Client: What is the target?

Consultant: It is an ATP-dependent DNA ligase from an Acidobacteriota bacterium, possibly just one domain of the enzyme.

Client: The target sequence is: MTHTCFVCGWSEPRGSRPFFAALLLGIPDEQGELRYVGRVASGFTDAQLGLVWKQLQALKSRTSPLAVIPETKERAHWVKPKLAVRVQFSGWMKDGRLRRPVFEGLEIDARRERAHKERSAIAADATRRD

My starting nanobody is: QVQLQESGGGLVQSGGSLRLSCAASRNISRFHAMGWYRQAPGNQRELVASILGDDVALYVDSVKGRFTISRDIAENTVYLQMNSLNPEDTAVYYCKGSIRVGSGPIRYWGKGTQVTVSS

Structure prediction before any mutation:
Amino acid sequence: MTHTCFVCGWSEPRGSRPFFAALLLGIPDEQGELRYVGRVASGFTDAQLGLVWKQLQALKSRTSPLAVIPETKERAHWVKPKLAVRVQFSGWMKDGRLRRPVFEGLEIDARRERAHKERSAIAADATRRD
Amino acid sequence: QVQLQESGGGLVQSGGSLRLSCAASRNISRFHAMGWYRQAPGNQRELVASILGDDVALYVDSVKGRFTISRDIAENTVYLQMNSLNPEDTAVYYCKGSIRVGSGPIRYWGKGTQVTVSS
């Protein structure tokens, strides 16, 4: 299963891991606010870690965008919820959180890739018409 | 305690535009979220648009591309610019502000402003 989430923050890394331990994820609710749905810590390539980290530094915020601030083991650092990511997960937990989420990519990259494929298909079809 | 006051409603023909304003009695930077809701007669109040933190806007599908939510911190005001209005947009429009407190958000509502779109 895949879902698009807003990045609401990141957790402080432990040990030798660079940048962040996890992204803290939110999804819009019926009140037009962001509900916390868990953290994603896996599925990043080294390049994606660096790219996402660069985006987070531009979005730093002193306050959380989440309607309810979750309790976290590591210190949380909040960001403006402008970064959308896709995550793969194995289902919804009873408390409404994502079960075993895995990072799939930035939502903007996926939209660009779909648009590129659509343009290529249109061009190929037009060429065949002759 | 926070008071919200909407203005800018009225009668407009289909295809027209209106700009709603929501003036707050306190600094709107304290709100983690603000938004616009609408209620047509016989229906439940529904989300139209919200603005999270400083400037992240969310819209319901039926208003995407037509409506724009924004805020002006200096004026303590949130706006809803409504373009390409159609009769389905007829409703009382309410402003909401949410302030996070220890146990969860407290939400404040304005009294509403009528928007009527004639065909």

Where is the site?

Consultant: It takes in the target's Phe6, the strands and loop from Pro28 to Leu34, and loop segments Ser64 to Ile69 and Lys80 to Lys82. Numbering runs sequentially along each chain, with no antibody scheme. All structures and binding outcomes here are computed, not measured.

Client: Round one is Asp54→Ser, in the binder's CDR2. The aspartate rests against the target's Lys80 and forms a salt bridge with it.

Consultant: The substitution is predicted to be helpful, and this design becomes the incumbent. Serine still touches Lys80, without the charge pairing. An exposed salt bridge may repay little of the cost of shedding water, though the contacts alone don't explain the gain.

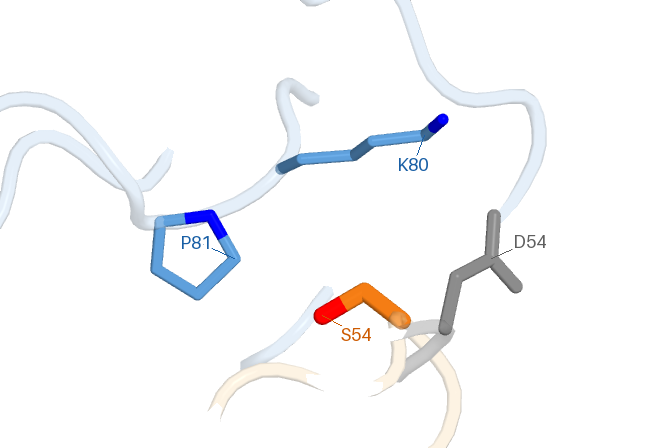
Asp54→Ser near the target's Lys80 and Pro81, with the old side chain gray, the new one orange and target residues blue. Throughout, dashed lines are the polar contacts of just the one model drawn; the text goes by what most predictions agree on, which may be fewer bonds.

Client: What about Leu52→Phe + Lys96→Asn + Arg100→Trp? Leu52 contacts the target's Leu34. In CDR3, Lys96 pairs with Glu33 and hydrogen-bonds to Gln31's backbone, while Arg100 bonds to the backbone of Ser64, Leu66 and Ala67 and touches Ile69.

Consultant: It underperforms badly in silico and is dropped. No reliable binding arrangement emerges. Removing two positive, hydrogen-bonding side chains while adding bulk could be responsible, but the effects can't be separated.

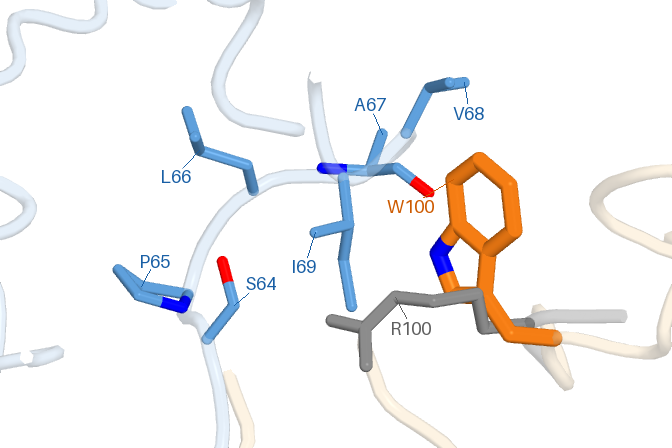
Arg100→Trp overlaid on the earlier design's pose, beside target residues Ser64 to Ile69.

Client: And Leu58→Asp? This CDR2 leucine lies against the target's Phe6 and Pro28.

Consultant: That is predicted to be harmful, so Leu58 stays. Aspartate keeps Pro28 but loses Phe6. Other contacts shift too, with the binder's His32 and Ser50 losing their hydrogen bonds to Glu33 and Gly32. A charged group probably suits this hydrophobic patch poorly.

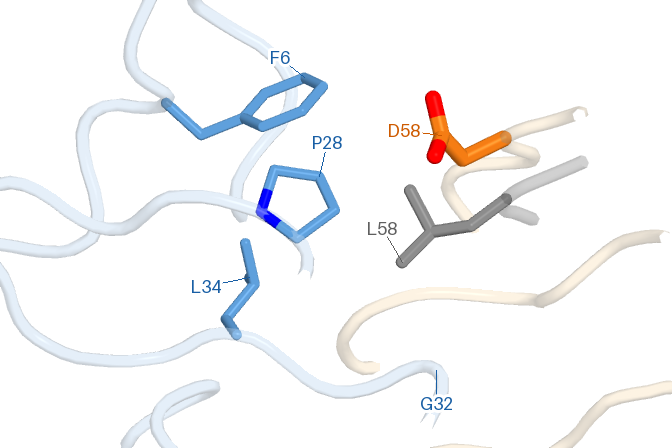
Leu58→Asp with the target's Phe6, Pro28, Gly32 and Leu34.

Client: Next is His32→Tyr, in CDR1. The histidine hydrogen-bonds to the target's Glu33 and touches both it and Ala67.

Consultant: Tyrosine outperforms histidine in silico and joins Ser54 in the incumbent. It keeps the same partners, and elsewhere the binder's Asp55 gains a salt bridge to Lys82, although Lys96 and Arg100 give up some backbone bonding. The larger ring may fill the space better while still offering a hydrogen-bond donor.

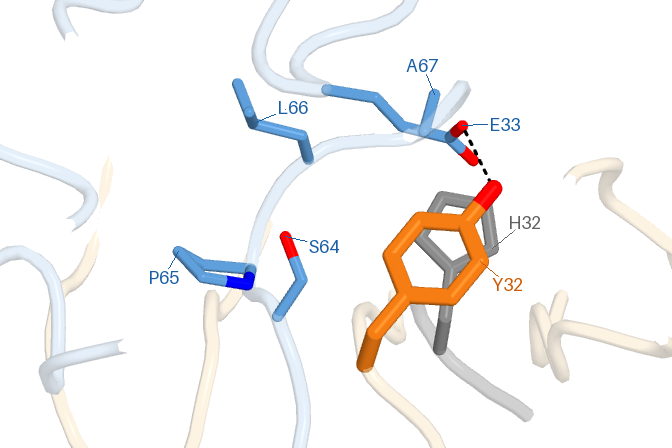
His32→Tyr beside the target's Glu33 and Ser64 to Ala67.

Client: How does Gly102→Pro fare? That CDR3 glycine has no lasting contact with the target.

Consultant: It is predicted to be harmless but brings no benefit, so it isn't kept. Proline also stays clear of the target, while the binder's nearby Pro105 settles against Val68. The loop seems to tolerate stiffening here.

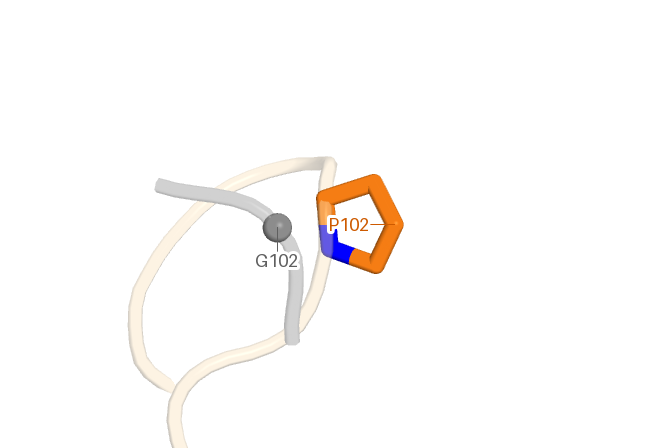
Gly102→Pro, with no target residue near enough to draw.

Client: Consider Ser98→Arg + Gly104→Leu + Pro105→Ser, all in CDR3. Ser98 hydrogen-bonds to the target's Glu33, Gly104 grazes Ala67, and Pro105 grazes Ala67 and Val68.

Consultant: The set is predicted to be very harmful and is discarded. The complex has no dependable pose. Arginine might not fit where serine meets Glu33, and replacing both glycine and proline could reshape the loop.

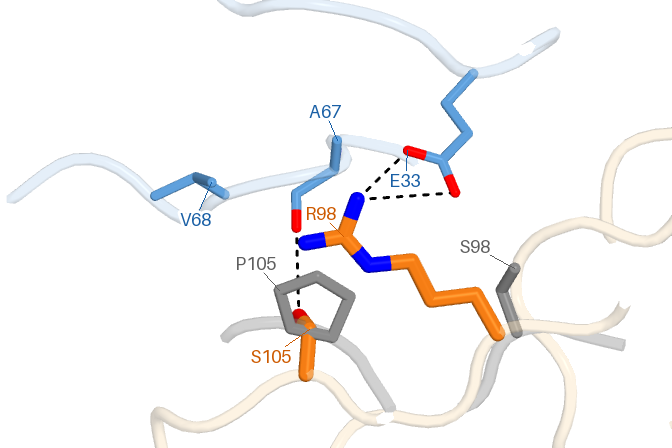
Ser98→Arg + Pro105→Ser with the target's Glu33, Ala67 and Val68.

Client: What of Tyr32→Gly + Asp55→Thr + Leu58→Ile? Tyr32 engages the target's Glu33 and Ala67, Asp55 pairs with Lys82, and Leu58 meets Phe6 and Pro28.

Consultant: In silico, this underperforms by a wide margin, and the incumbent stands. Glycine loses the ring's contacts, threonine touches Lys82 without a salt bridge, and isoleucine reaches Pro28 but not Phe6. The interface thins in several places, so no single loss can take the blame.

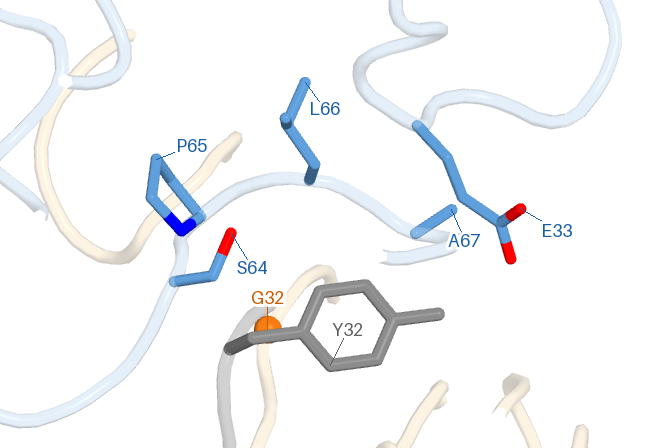
Tyr32→Gly next to the target's Glu33 and Ser64 to Ala67.

Client: Now take Tyr32→His + Ser54→Tyr + Arg107→Pro. Tyr32 still sits against the target's Glu33 and Ala67, Ser54 only brushes Lys80, and CDR3's Arg107 forms a salt bridge with Glu33.

Consultant: A strongly harmful effect is predicted, so none is adopted. Tyr54 hydrogen-bonds to the target's Ser61 and Thr63 and touches Lys80 and Pro81. However, histidine retains only the Glu33 hydrogen bond, Pro107 leaves the target, and Asp55 loses its salt bridge. New contacts at the edge apparently can't offset undoing the tyrosine gain and removing a charge from Glu33's side.

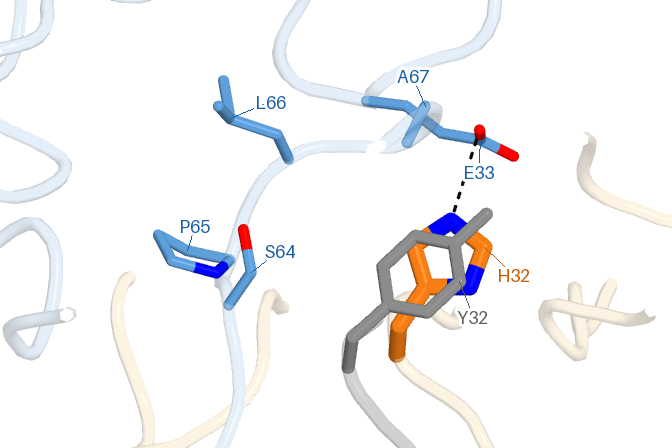
Tyr32→His alongside the target's Glu33 and Ser64 to Ala67.

Client: How about Ala33→Val + Ser54→Asp + Arg100→Lys? The binder's Ala33 touches the target's Glu33, and Ser54 brushes Lys80. Arg100 bonds to the backbone of Ser64 and Leu66 and leans on Ser64 and Ile69.

Consultant: This variant underperforms heavily in silico and is set aside. Valine still touches Glu33, aspartate merely skims Lys80, and lysine keeps the backbone bonds but loses arginine's packing. Asp54 reverses an earlier gain and valine may crowd Glu33, but these modest contact changes don't readily explain so large a drop.

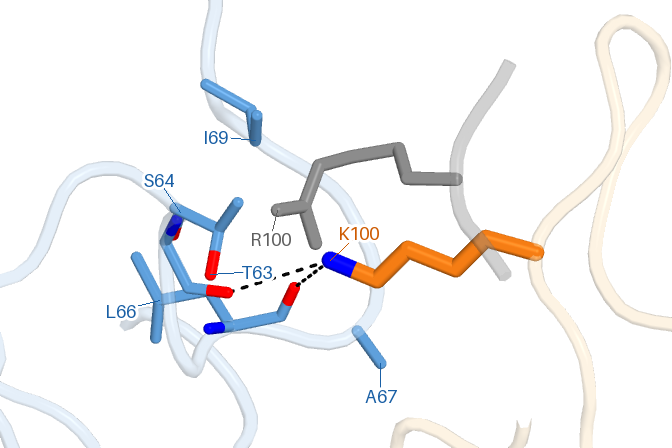
Arg100→Lys with the target's Thr63, Ser64, Leu66, Ala67 and Ile69.

Client: And Phe31→Ile + Leu58→Phe + Arg100→Lys? Phe31, in CDR1, has no stable target contact. Leu58 meets the target's Phe6 and Pro28, and Arg100 engages Ser64, Leu66 and Ile69.

Consultant: Together they are predicted to be helpful, and all three enter the incumbent. Ile31 stays off the target, Lys100 keeps the backbone bonds, and Phe58 adds Leu34 to Phe6 and Pro28. The binder's Tyr32 trades its Glu33 hydrogen bond for bonds to the backbone of Leu34, Pro65 and Ala67. Fuller hydrophobic coverage and a reseated tyrosine are plausible causes, though no substitution is isolated.

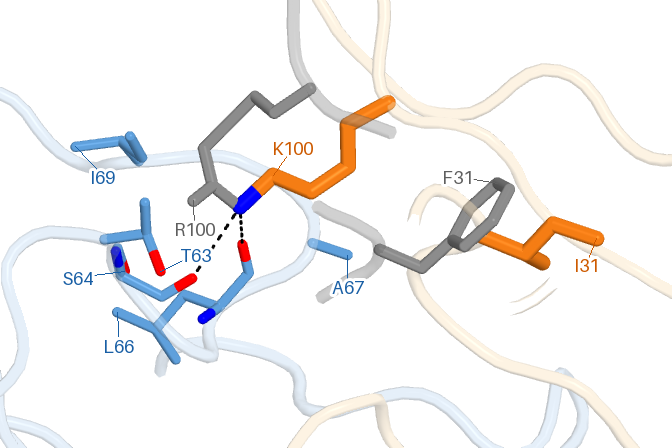
Arg100→Lys + Phe31→Ile, shown with the target's Thr63, Ser64, Leu66, Ala67 and Ile69.

Client: What does Gly102→Pro do in this background? The glycine still has no regular partner on the target.

Consultant: The prediction is again essentially neutral, and glycine remains. Proline finds no partner either, which suggests this position contributes little to the interface.

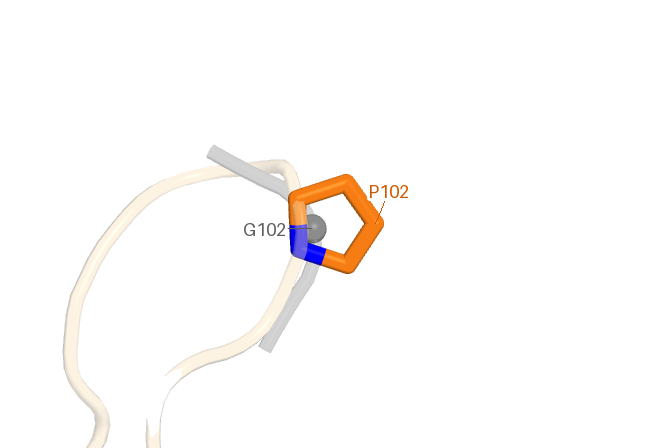
Gly102→Pro, with no target residue within drawing range.

Client: Then Ser103→Gly? This CDR3 serine just grazes the target's Val68.

Consultant: It is predicted to be harmless, with no advantage to carry forward. The faint Val68 contact disappears, so it was probably worth little.

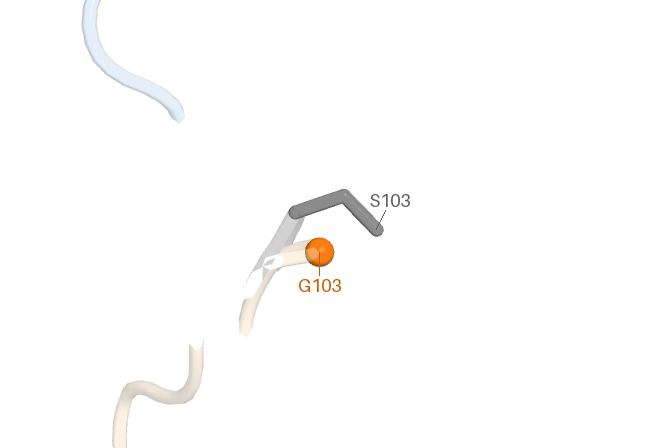
Ser103→Gly, with no target residue close enough to show.

Client: What happens with Ala33→Leu + Val56→Leu + Arg107→Lys? Ala33 lightly touches the target's Gly32 and Glu33, and CDR2's Val56 rests on Pro81 and Lys82. Arg107 lies against Gln31 and pairs with Glu33.

Consultant: The combination underperforms severely in silico, leaving the incumbent in place. No trustworthy pose is found. The leucines may be too large for their spaces, and lysine may not reproduce arginine's reach, but either is conjecture.

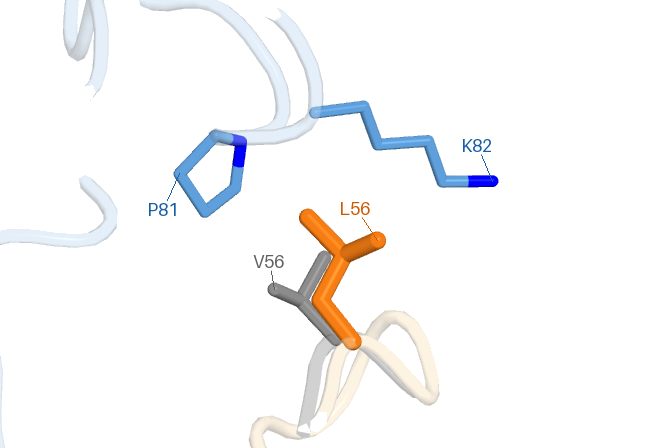
Val56→Leu overlaid on the earlier design's pose, near the target's Pro81 and Lys82.

Client: What about Arg30→Ser, in CDR1? The arginine makes no persistent contact with the target.

Consultant: It performs about as well as the incumbent in silico and isn't retained. Serine makes none either, so this charge appears dispensable for predicted binding.

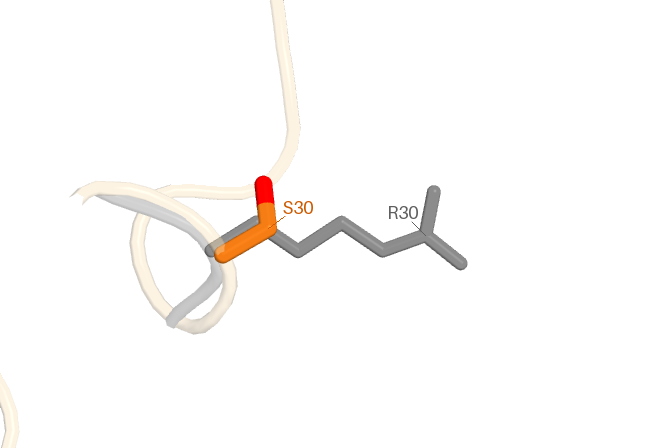
Arg30→Ser, with no target residue near enough to appear.

Client: And Ser103→Thr, at the serine that brushes the target's Val68?

Consultant: Threonine is predicted to be harmless without helping, so serine stays. It forms no consistent contact. As with glycine, the result suggests that little depends on this side chain.

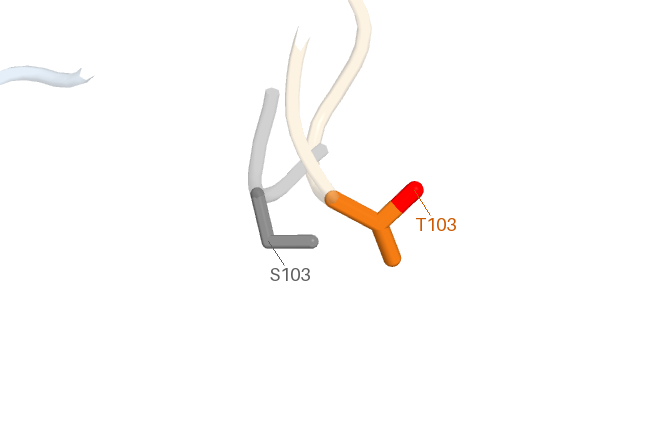
Ser103→Thr, with no target residue close enough to include.

Client: Which design is best overall?

Consultant: The round-ten design, carrying Phe31→Ile + His32→Tyr + Asp54→Ser + Leu58→Phe + Arg100→Lys. It far outperforms the start in silico, and its interface is predicted with confidence. Its sequence is: QVQLQESGGGLVQSGGSLRLSCAASRNISRIYAMGWYRQAPGNQRELVASILGSDVAFYVDSVKGRFTISRDIAENTVYLQMNSLNPEDTAVYYCKGSIKVGSGPIRYWGKGTQVTVSS

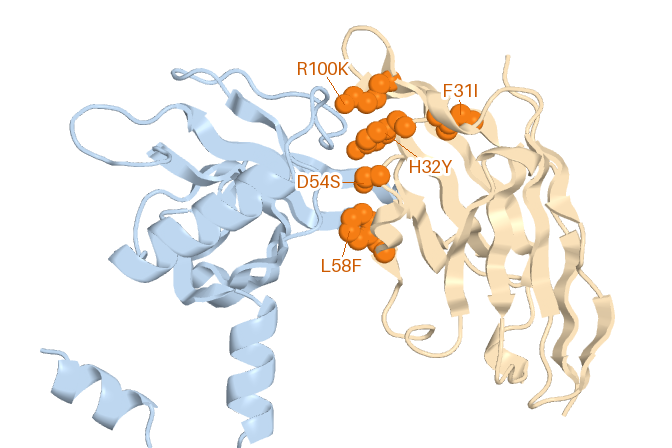
The whole final complex, with the target pale blue, the binder pale orange and side chains that differ from the start as orange spheres.

Client: So what does this target want from a binder?

Consultant: The predictions favor surrounding the target's Glu33 with positive and polar groups, here Lys96, Arg107 and Ser98. The neighboring backbone from Glu30 to Gly32 takes hydrogen bonds from the binder's Tyr37, Ser50 and Lys96.

They also favor tyrosine at binder position 32, offering both a ring and backbone hydrogen bonding, and a hydrophobic side chain at 58, with phenylalanine covering Phe6, Pro28 and Leu34 in the best design. Leu52 and Val56 add nonpolar contact. Serine is preferred to aspartate at 54, and a long positive donor at 100 reaches the backbone of Ser64 and Leu66.

They argue against aspartate at 58. Enlarging Ala33 or Ser98, removing the ring at 32, and replacing Lys96 or Arg107 also look risky, although those changes appeared only in combinations. Positions 30, 102 and 103 tolerated the substitutions tried but offered no predicted gain.